# Designing a minibinder against an actinomycete ATP-binding protein

The target is an ATP-binding protein from Actinomycetes, or possibly one domain of it: MADEHGRPETLGRPERSVEIRVAARLENLAVVRTLVAAVAAFEDLDFDVVADLRLAVDEACTALIRAAVPDSSLRLIVDPRDESVVITASTRCTDAAVVEPGSFSWHVLSSLTDEVKTFTDGDGPDAGQVHGITLTTRRASLLR

The starting binder has 64 residues: MKKKSYEELIEDFYKFLKKMRETGDKDKAFKEFLENNPDISKEELRELFYRFPYYIKKLKREEQ

Modelled complex:
């Protein structure tokens, strides 16, 4: 009862998803890359799929880190589902848009995944709104 | 119909990287690249983005 949380609302399989938080600094991308590779290996994803996901997550996290306010944390959730892998990255950012449709980063993410979504949490002019990027890659399309 | 060869795409991509480095505005530079390559496919873009780190390192050496 007390554990009703805002988990990702997909299949409700908390034992398969992995969440980390690291300082929003570029040197911590190495930790992010390692986590993605480990989860992808555990899920027996094809090598091409893993390569695409690593590059996409690297780009998404880089965009977030570059927009992050000082001393913020980068939150990364890797959620392997039955038919897809969903990765959500977020951090507290300045008021700049992080990944707009049509931007370079958007094209990178869209070429490497099946769906790219962005979100914000909080009202307008407040510096330090949470910005997030959700990447979805379907397992069937990734099996080739 | 005019289609660019793979070599022409690589040359245009390298021009994009140079302009990005000179101006600091990757979104504008990339929009120009896309305008010059309106028929580029998702697969072609994916391949170019895999080569991005190699070409960026090459440009940094040439700027020395």
């Amino acid at each position: 009862m007390a554990d009703e949380h805002g988990r990702p609302e997909t299949l409700g399989r908390p034992e398969r998803s992995v969440e980390i938080r690291v300082a929003a600094r570029l040197e911590n991308l190495a930790v992010v890359r390692t986590l993605v590779a480990a989860v992808a290996a555990f899920e027996d994803l094809d090598f091409d799929v893993v390569a695409d996901l690593r590059l996409a997550v690297d780009e998404a996290c880089t965009a977030l880190i570059r927009a992050a306010v000082p001393d913020s944390s980068l939150r990364l959730i890797v959620d392997p589902r039955d038919e897809s892998v969903v990765i959500t990255a977020s951090t507290r950012c300045t008021d700049a848009a992080v990944v707009e449709p049509g931007s370079f980063s958007w094209h990178v993410l869209s070429s490497l995944t099946d769906e790219v979504k962005t979100f914000t949490d909080g009202d307008g002019p407040d510096a330090g709104q949470v910005h997030g990027i959700t990447l979805t890659t379907r397992r069937a399309s990734l099996l080739r | 119909m005019k289609k660019k060869s793979y070599e022409e795409l690589i040359e245009d991509f390298y021009k994009f990287l140079k302009k990005m480095r000179e101006t600091g505005d990757k979104d504008k530079a990339f929009k120009e690249f896309l305008e010059n390559n309106p028929d580029i496919s998702k697969e072609e873009l994916r391949e170019l983005f895999y080569r991005f780190p190699y070409y960026i390192k090459k440009l940094k050496r040439e700027e020395q």

The starting site joins two helical patches on the target, one carrying A51, D52 and L55, the other F104, H107, V108, S111 and L112. The binder meets them with three helices. All structures and binding effects described here are computed, not measured.

## Step 1

Problem: What does K42→R/Y50→H/L59→I do in the binder's third helix?

Solution: The variant is predicted to bind more tightly and becomes the best design so far. R42 keeps lysine's contact with target S111 and its hydrogen bond to the T113 backbone, and adds one to the S110 backbone. H50 gives up tyrosine's backbone hydrogen bonds but still bonds to target D52 and lies against A51 and L55. Position 59 makes no lasting contact either way. No single substitution can claim the gain.

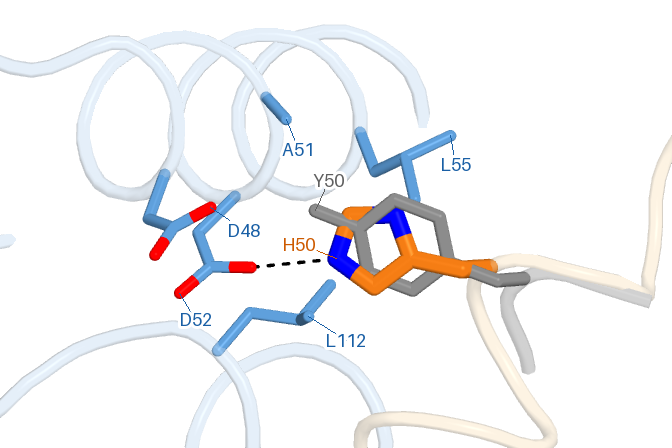
Y50→H near target A51, D52 and L55, with the old side chain gray, the new one orange and target residues blue. In every panel, a dashed line is a polar contact in that particular model; the text follows the consensus of the predictions, so the two can differ.

## Step 2

Problem: How does the binder respond to R42→E?

Solution: Predicted binding is far weaker, with no reliable pose. Arginine probably donates hydrogen bonds to the backbone carbonyls of target S110 and T113, which glutamate cannot do.

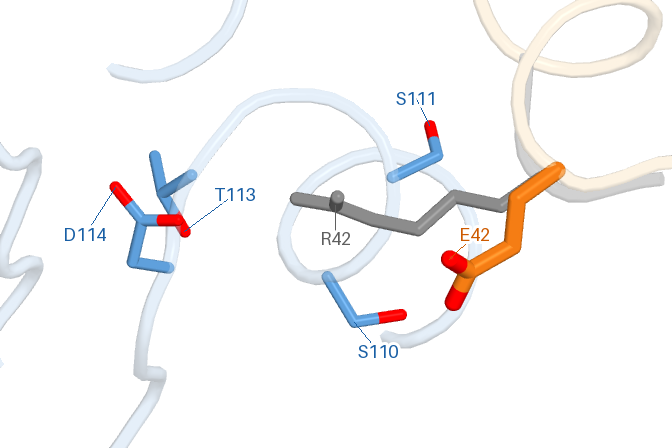
R42→E overlaid on the earlier pose, near target S110, S111 and T113.

## Step 3

Problem: What follows from K26→F in the second helix?

Solution: This variant scores far below the best design so far, and its placement is uncertain. K26 rests against target F104, close to the like-charged R66. Removing that charge might seem helpful, so the contacts leave the loss unexplained.

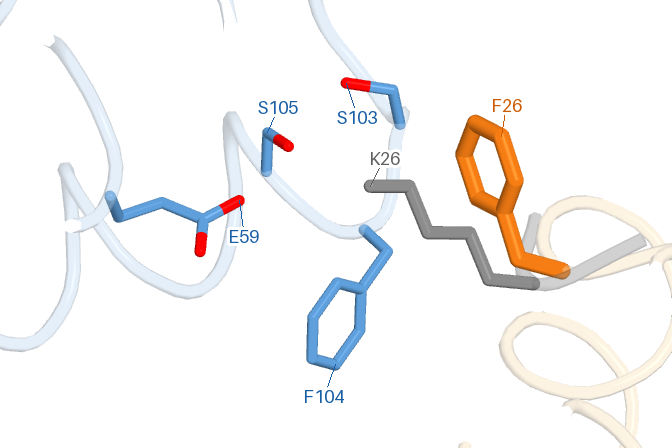
K26→F overlaid on the earlier pose, near target S103, F104 and S105.

## Step 4

Problem: How does F16→Y/D27→I/F49→T, spanning all three helices, fare?

Solution: It is expected to be a much weaker binder, with no dependable pose. All three original residues touch target F104, and F49 also covers H107, V108 and S111. Threonine would cover less, and isoleucine lacks aspartate's hydrogen-bonding group, but their effects cannot be separated.

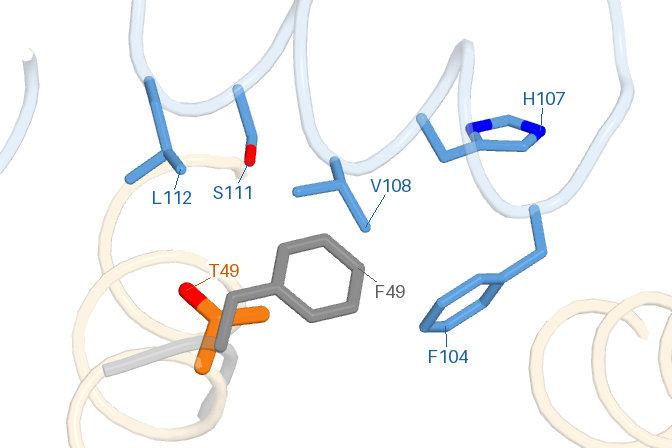
F49→T overlaid on the earlier pose, near target F104, H107, V108 and S111.

## Step 5

Problem: What is the effect of F30→H/L45→D/R46→Q/F52→Y?

Solution: These substitutions are predicted to weaken binding greatly, leaving the pose unresolved. Binder F30 and F52 both contact target F104, L45 grazes S111, and R46 forms a salt bridge with D52. More polar rings and the loss of that charge pair could both contribute.

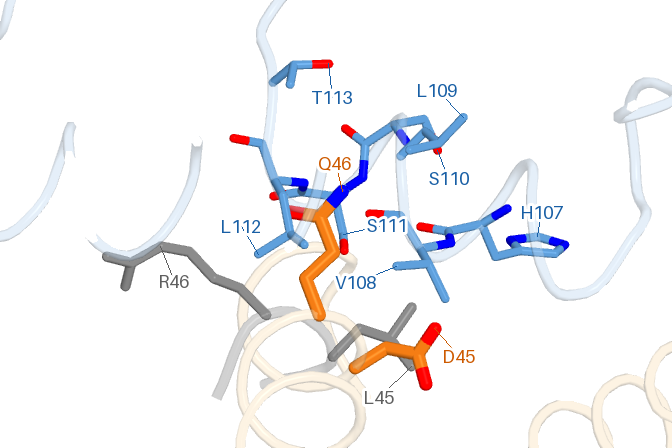
R46→Q and L45→D overlaid on the earlier pose, near target H107, S111 and L112.

## Step 6

Problem: Where does F16→I/R46→I/F52→Y leave the design?

Solution: It scores far below the best design so far and cannot be placed reliably. Isoleucine cannot reproduce R46's salt bridge with target D52, though altering two rings beside target F104 may also matter.

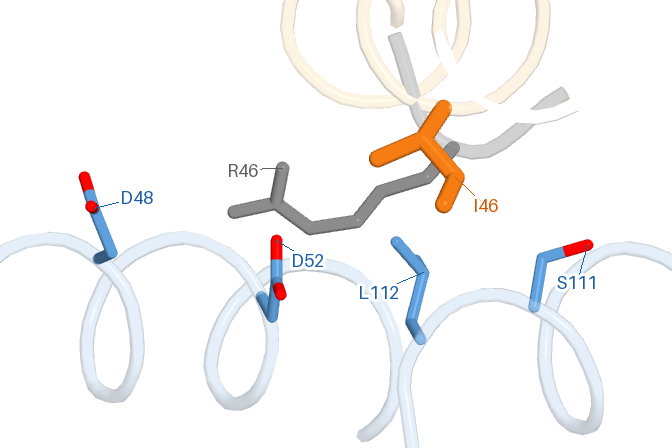
R46→I near target D48, D52 and L112.

## Step 7

Problem: What happens with D27→Q/F30→Y/R46→N/F49→T?

Solution: The variant is predicted to bind much more weakly, without a trustworthy pose. It neutralizes the partner of target D52 and alters the binder residues around F104 and H107, so no one cause stands out.

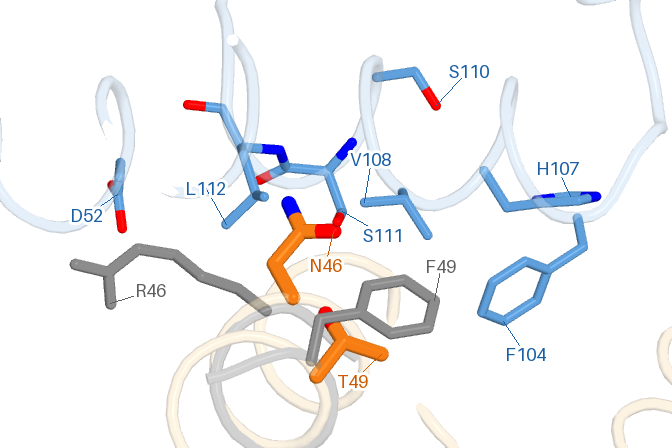
F49→T and R46→N overlaid on the earlier pose, near target D52, F104 and H107.

## Step 8

Problem: What does R46→Q do alone?

Solution: It is enough to weaken predicted binding sharply and leave the pose uncertain. Glutamine can form hydrogen bonds but not a salt bridge, which suggests that target D52 needs a positive partner here. That fits the isoleucine and asparagine variants too.

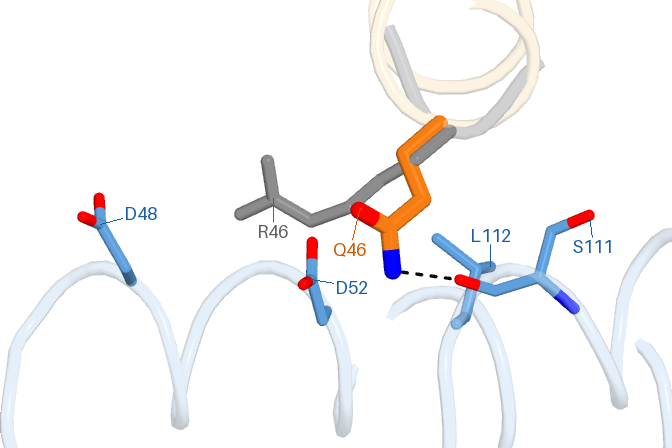
R46→Q near target D48, D52 and L112.

## Step 9

Problem: How does F16→E/F30→Y/F49→W/F52→M compare?

Solution: It is expected to be a far weaker binder, and no convincing pose emerges. Each replaced phenylalanine touches target F104. A charge in that oily cluster, or extra bulk at binder position 49, may disrupt the fit.

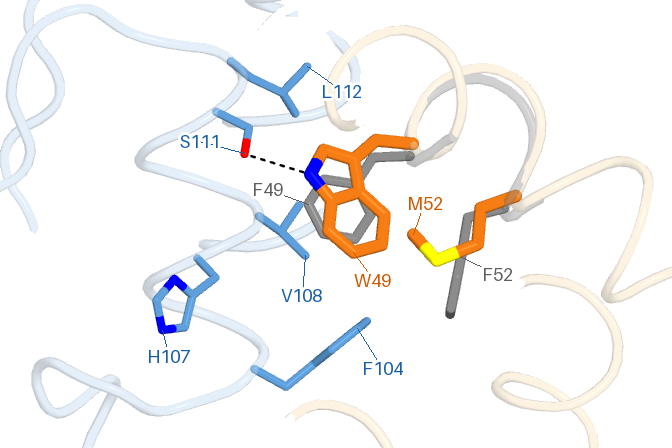
F49→W and F52→M near target F104, H107 and V108.

## Step 10

Problem: What comes of F16→P in the first helix?

Solution: The variant is predicted to bind more weakly. Position 16 loses its contact with target F104, as does binder F52, while binder F13 gains one. That exchange apparently compensates incompletely, and proline may also strain the helix.

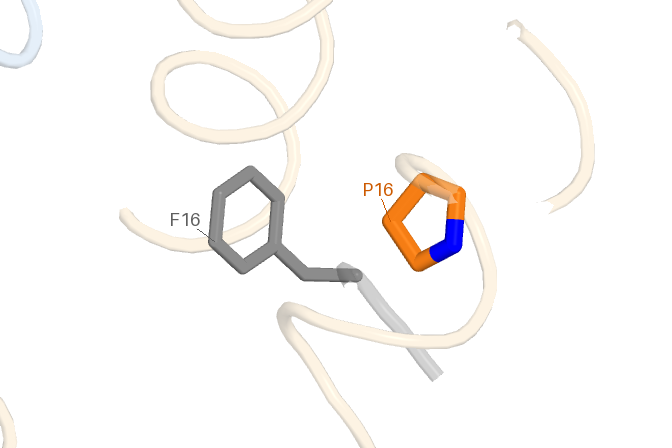
F16→P, with the old binder overlaid on the new pose and no target residue close enough to draw.

## Step 11

Problem: What does D27→E/R46→L/F49→L change?

Solution: Predicted binding falls steeply, and the pose is unreliable. Leucine removes the charge facing target D52, which step 8 suggests could suffice. The result therefore says little about the longer acid at 27 or the missing ring at 49.

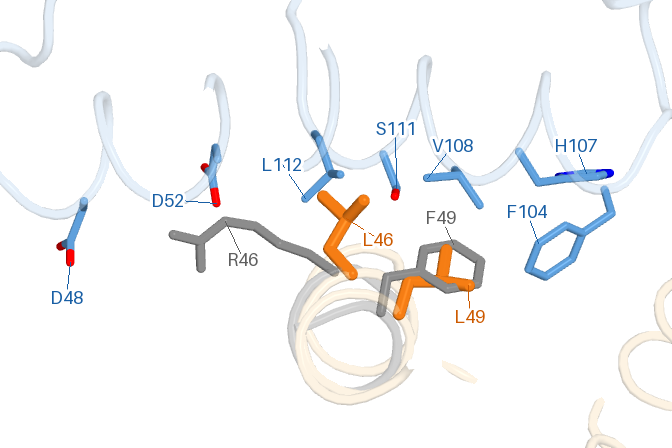
F49→L and R46→L overlaid on the earlier pose, near target D52, F104 and V108.

## Step 12

Problem: How does P53→F in the third helix fare?

Solution: It is predicted to strengthen binding and is carried forward. Proline only brushes target L55, whereas phenylalanine lies against both L55 and D58. Binder K57 and K60 gain salt bridges with target D58 and E59 respectively, although K57 also nears the positive R33 and binder F52 leaves F104. Broader packing and a more regular helix may both help.

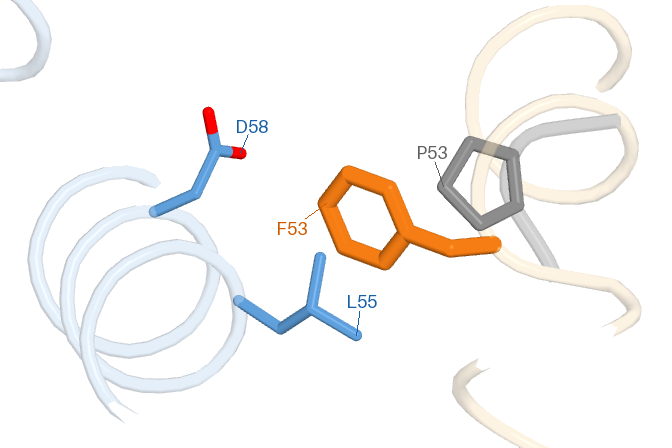
P53→F near target L55 and D58.

## Step 13

Problem: What is the effect of D27→A?

Solution: This variant scores far below the best design so far. D27 touches target S103 and hydrogen-bonds to the F104 backbone, while alanine keeps no stable contact. The carboxylate probably accepts a bond from an exposed backbone NH at the start of the target helix.

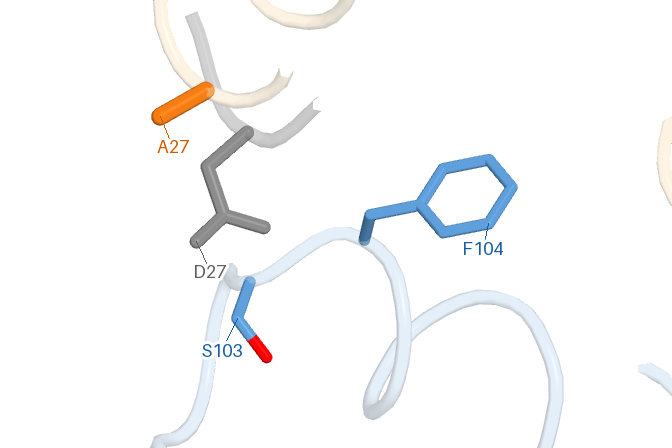
D27→A near target S103 and F104.

## Step 14

Problem: What happens with F53→L?

Solution: The variant is expected to be a much weaker binder. Leucine still meets target L55 but loses D58. Since neither proline nor leucine spans both, the ring's reach seems to matter beyond simply removing proline.

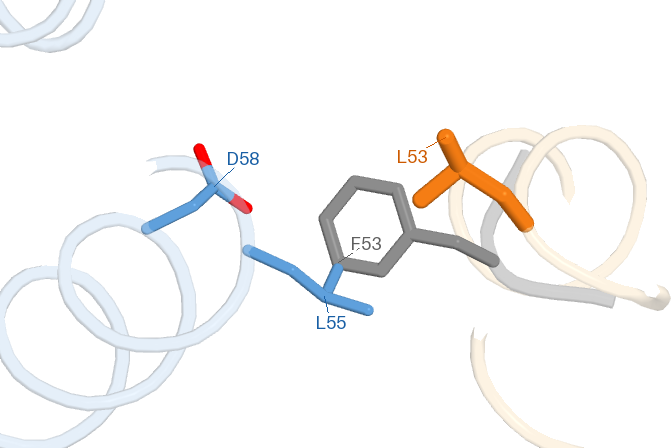
F53→L near target L55 and D58.

## Step 15

Problem: How does D27→L compare?

Solution: It is predicted to bind far more weakly, with no secure pose. Leucine approaches aspartate in size but, like alanine, offers no side-chain hydrogen bond to the target's F104 backbone. Bulk apparently cannot replace that bond. The glutamate and glutamine variants carried other substitutions, so those polar options remain unresolved.

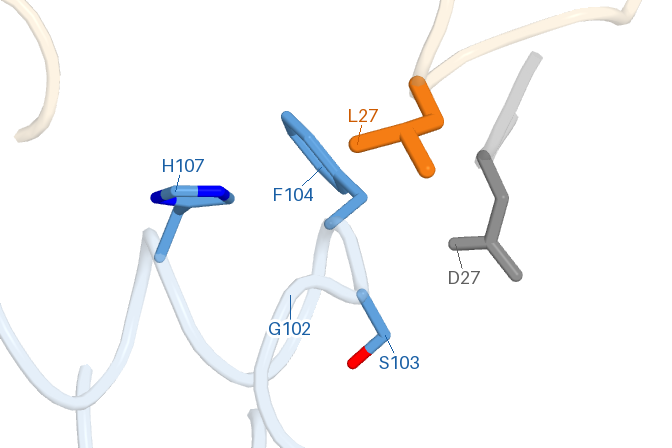
D27→L near target S103, F104 and H107.

## Step 16

Problem: What does K60→Y do near the binder's C-terminus?

Solution: The variant is predicted to bind more tightly and is kept. Lysine's salt bridge with target E59 gives way to a hydrogen bond. Y60 also lies against E59, T62 and R66, with a backbone-mediated hydrogen bond to R66. Elsewhere, binder R46 gains contact with target L112, and K26 sits near R66 again. The wider contact plausibly outweighs the lost charge pair.

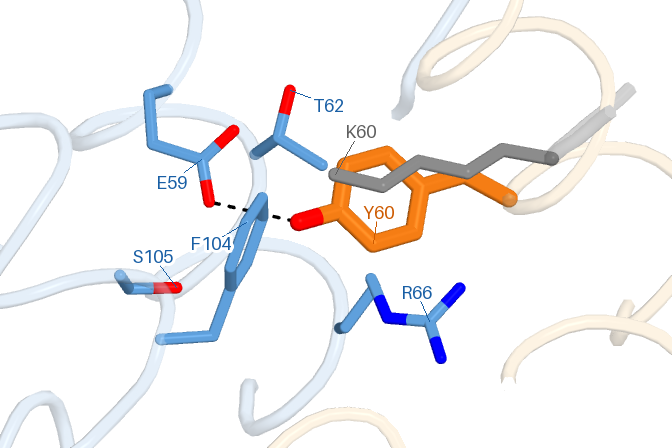
K60→Y near target E59, T62 and R66.

## Step 17

Problem: What follows from Y14→R in the first helix?

Solution: It scores about level with the best design so far and is not kept. Neither side chain has a lasting target contact, which probably explains the tolerance, although binder R46 slips away from target L112.

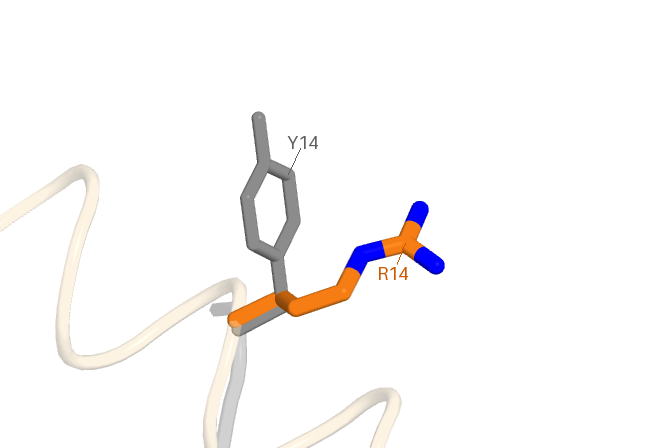
Y14→R, with no target residue close enough to draw.

## Step 18

Problem: How does M20→W/D39→L/L45→K/K57→R fare?

Solution: The combination is predicted to strengthen binding and is kept. W20 reaches target F104, which methionine does not. K45 hydrogen-bonds to H107, where leucine only grazes S111. R57 retains lysine's salt bridge with D58 and hydrogen bond to T62, adds a salt bridge with E59, and is no longer close to R33. Loop position 39 stays out of contact. Which substitution matters most is unknown.

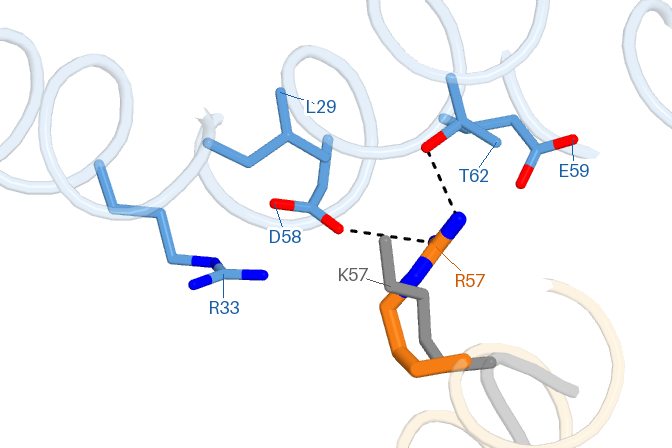
K57→R near target R33, D58, E59 and T62.

The best design overall combines steps 1, 12, 16 and 18, and is predicted to bind far more tightly than the start, with a confidently modelled interface: MKKKSYEELIEDFYKFLKKWRETGDKDKAFKEFLENNPLISREEKRELFHRFFYYIRKIYREEQ

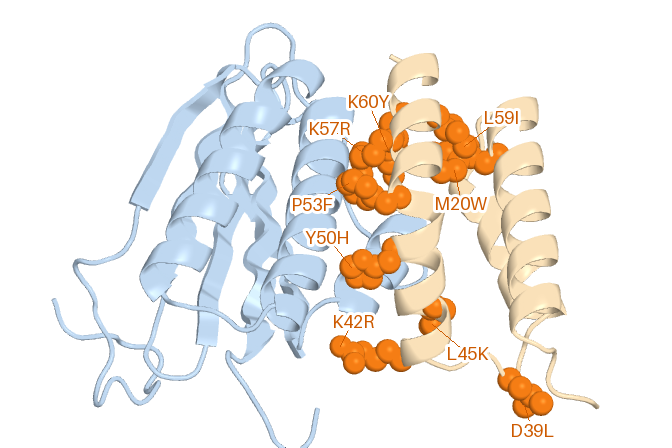
The final complex, with the target pale blue, the binder pale orange and side chains that differ from the start as orange spheres.

What does this target want? The predictions favor an aromatic cluster around target F104, supplied by binder F16, W20, F30 and F49, with K26 alongside. Of those rings, only F16 is tested alone. They also favor polar anchors: R42 bonding to the backbone around target S110 and T113, R46 pairing with D52, and D27 meeting the F104 backbone.

Along the target's acidic helix, the predictions favor F53 spanning L55 and D58, and Y60 across E59, T62 and R66. Binder H50 and R57 add polar contacts on this helix, as K45 does at target H107, but their separate contributions are untested.

The predictions argue against an acid at binder position 42, a neutral residue at 46, a nonpolar one at 27, phenylalanine at 26, proline at 16, and leucine or proline at 53.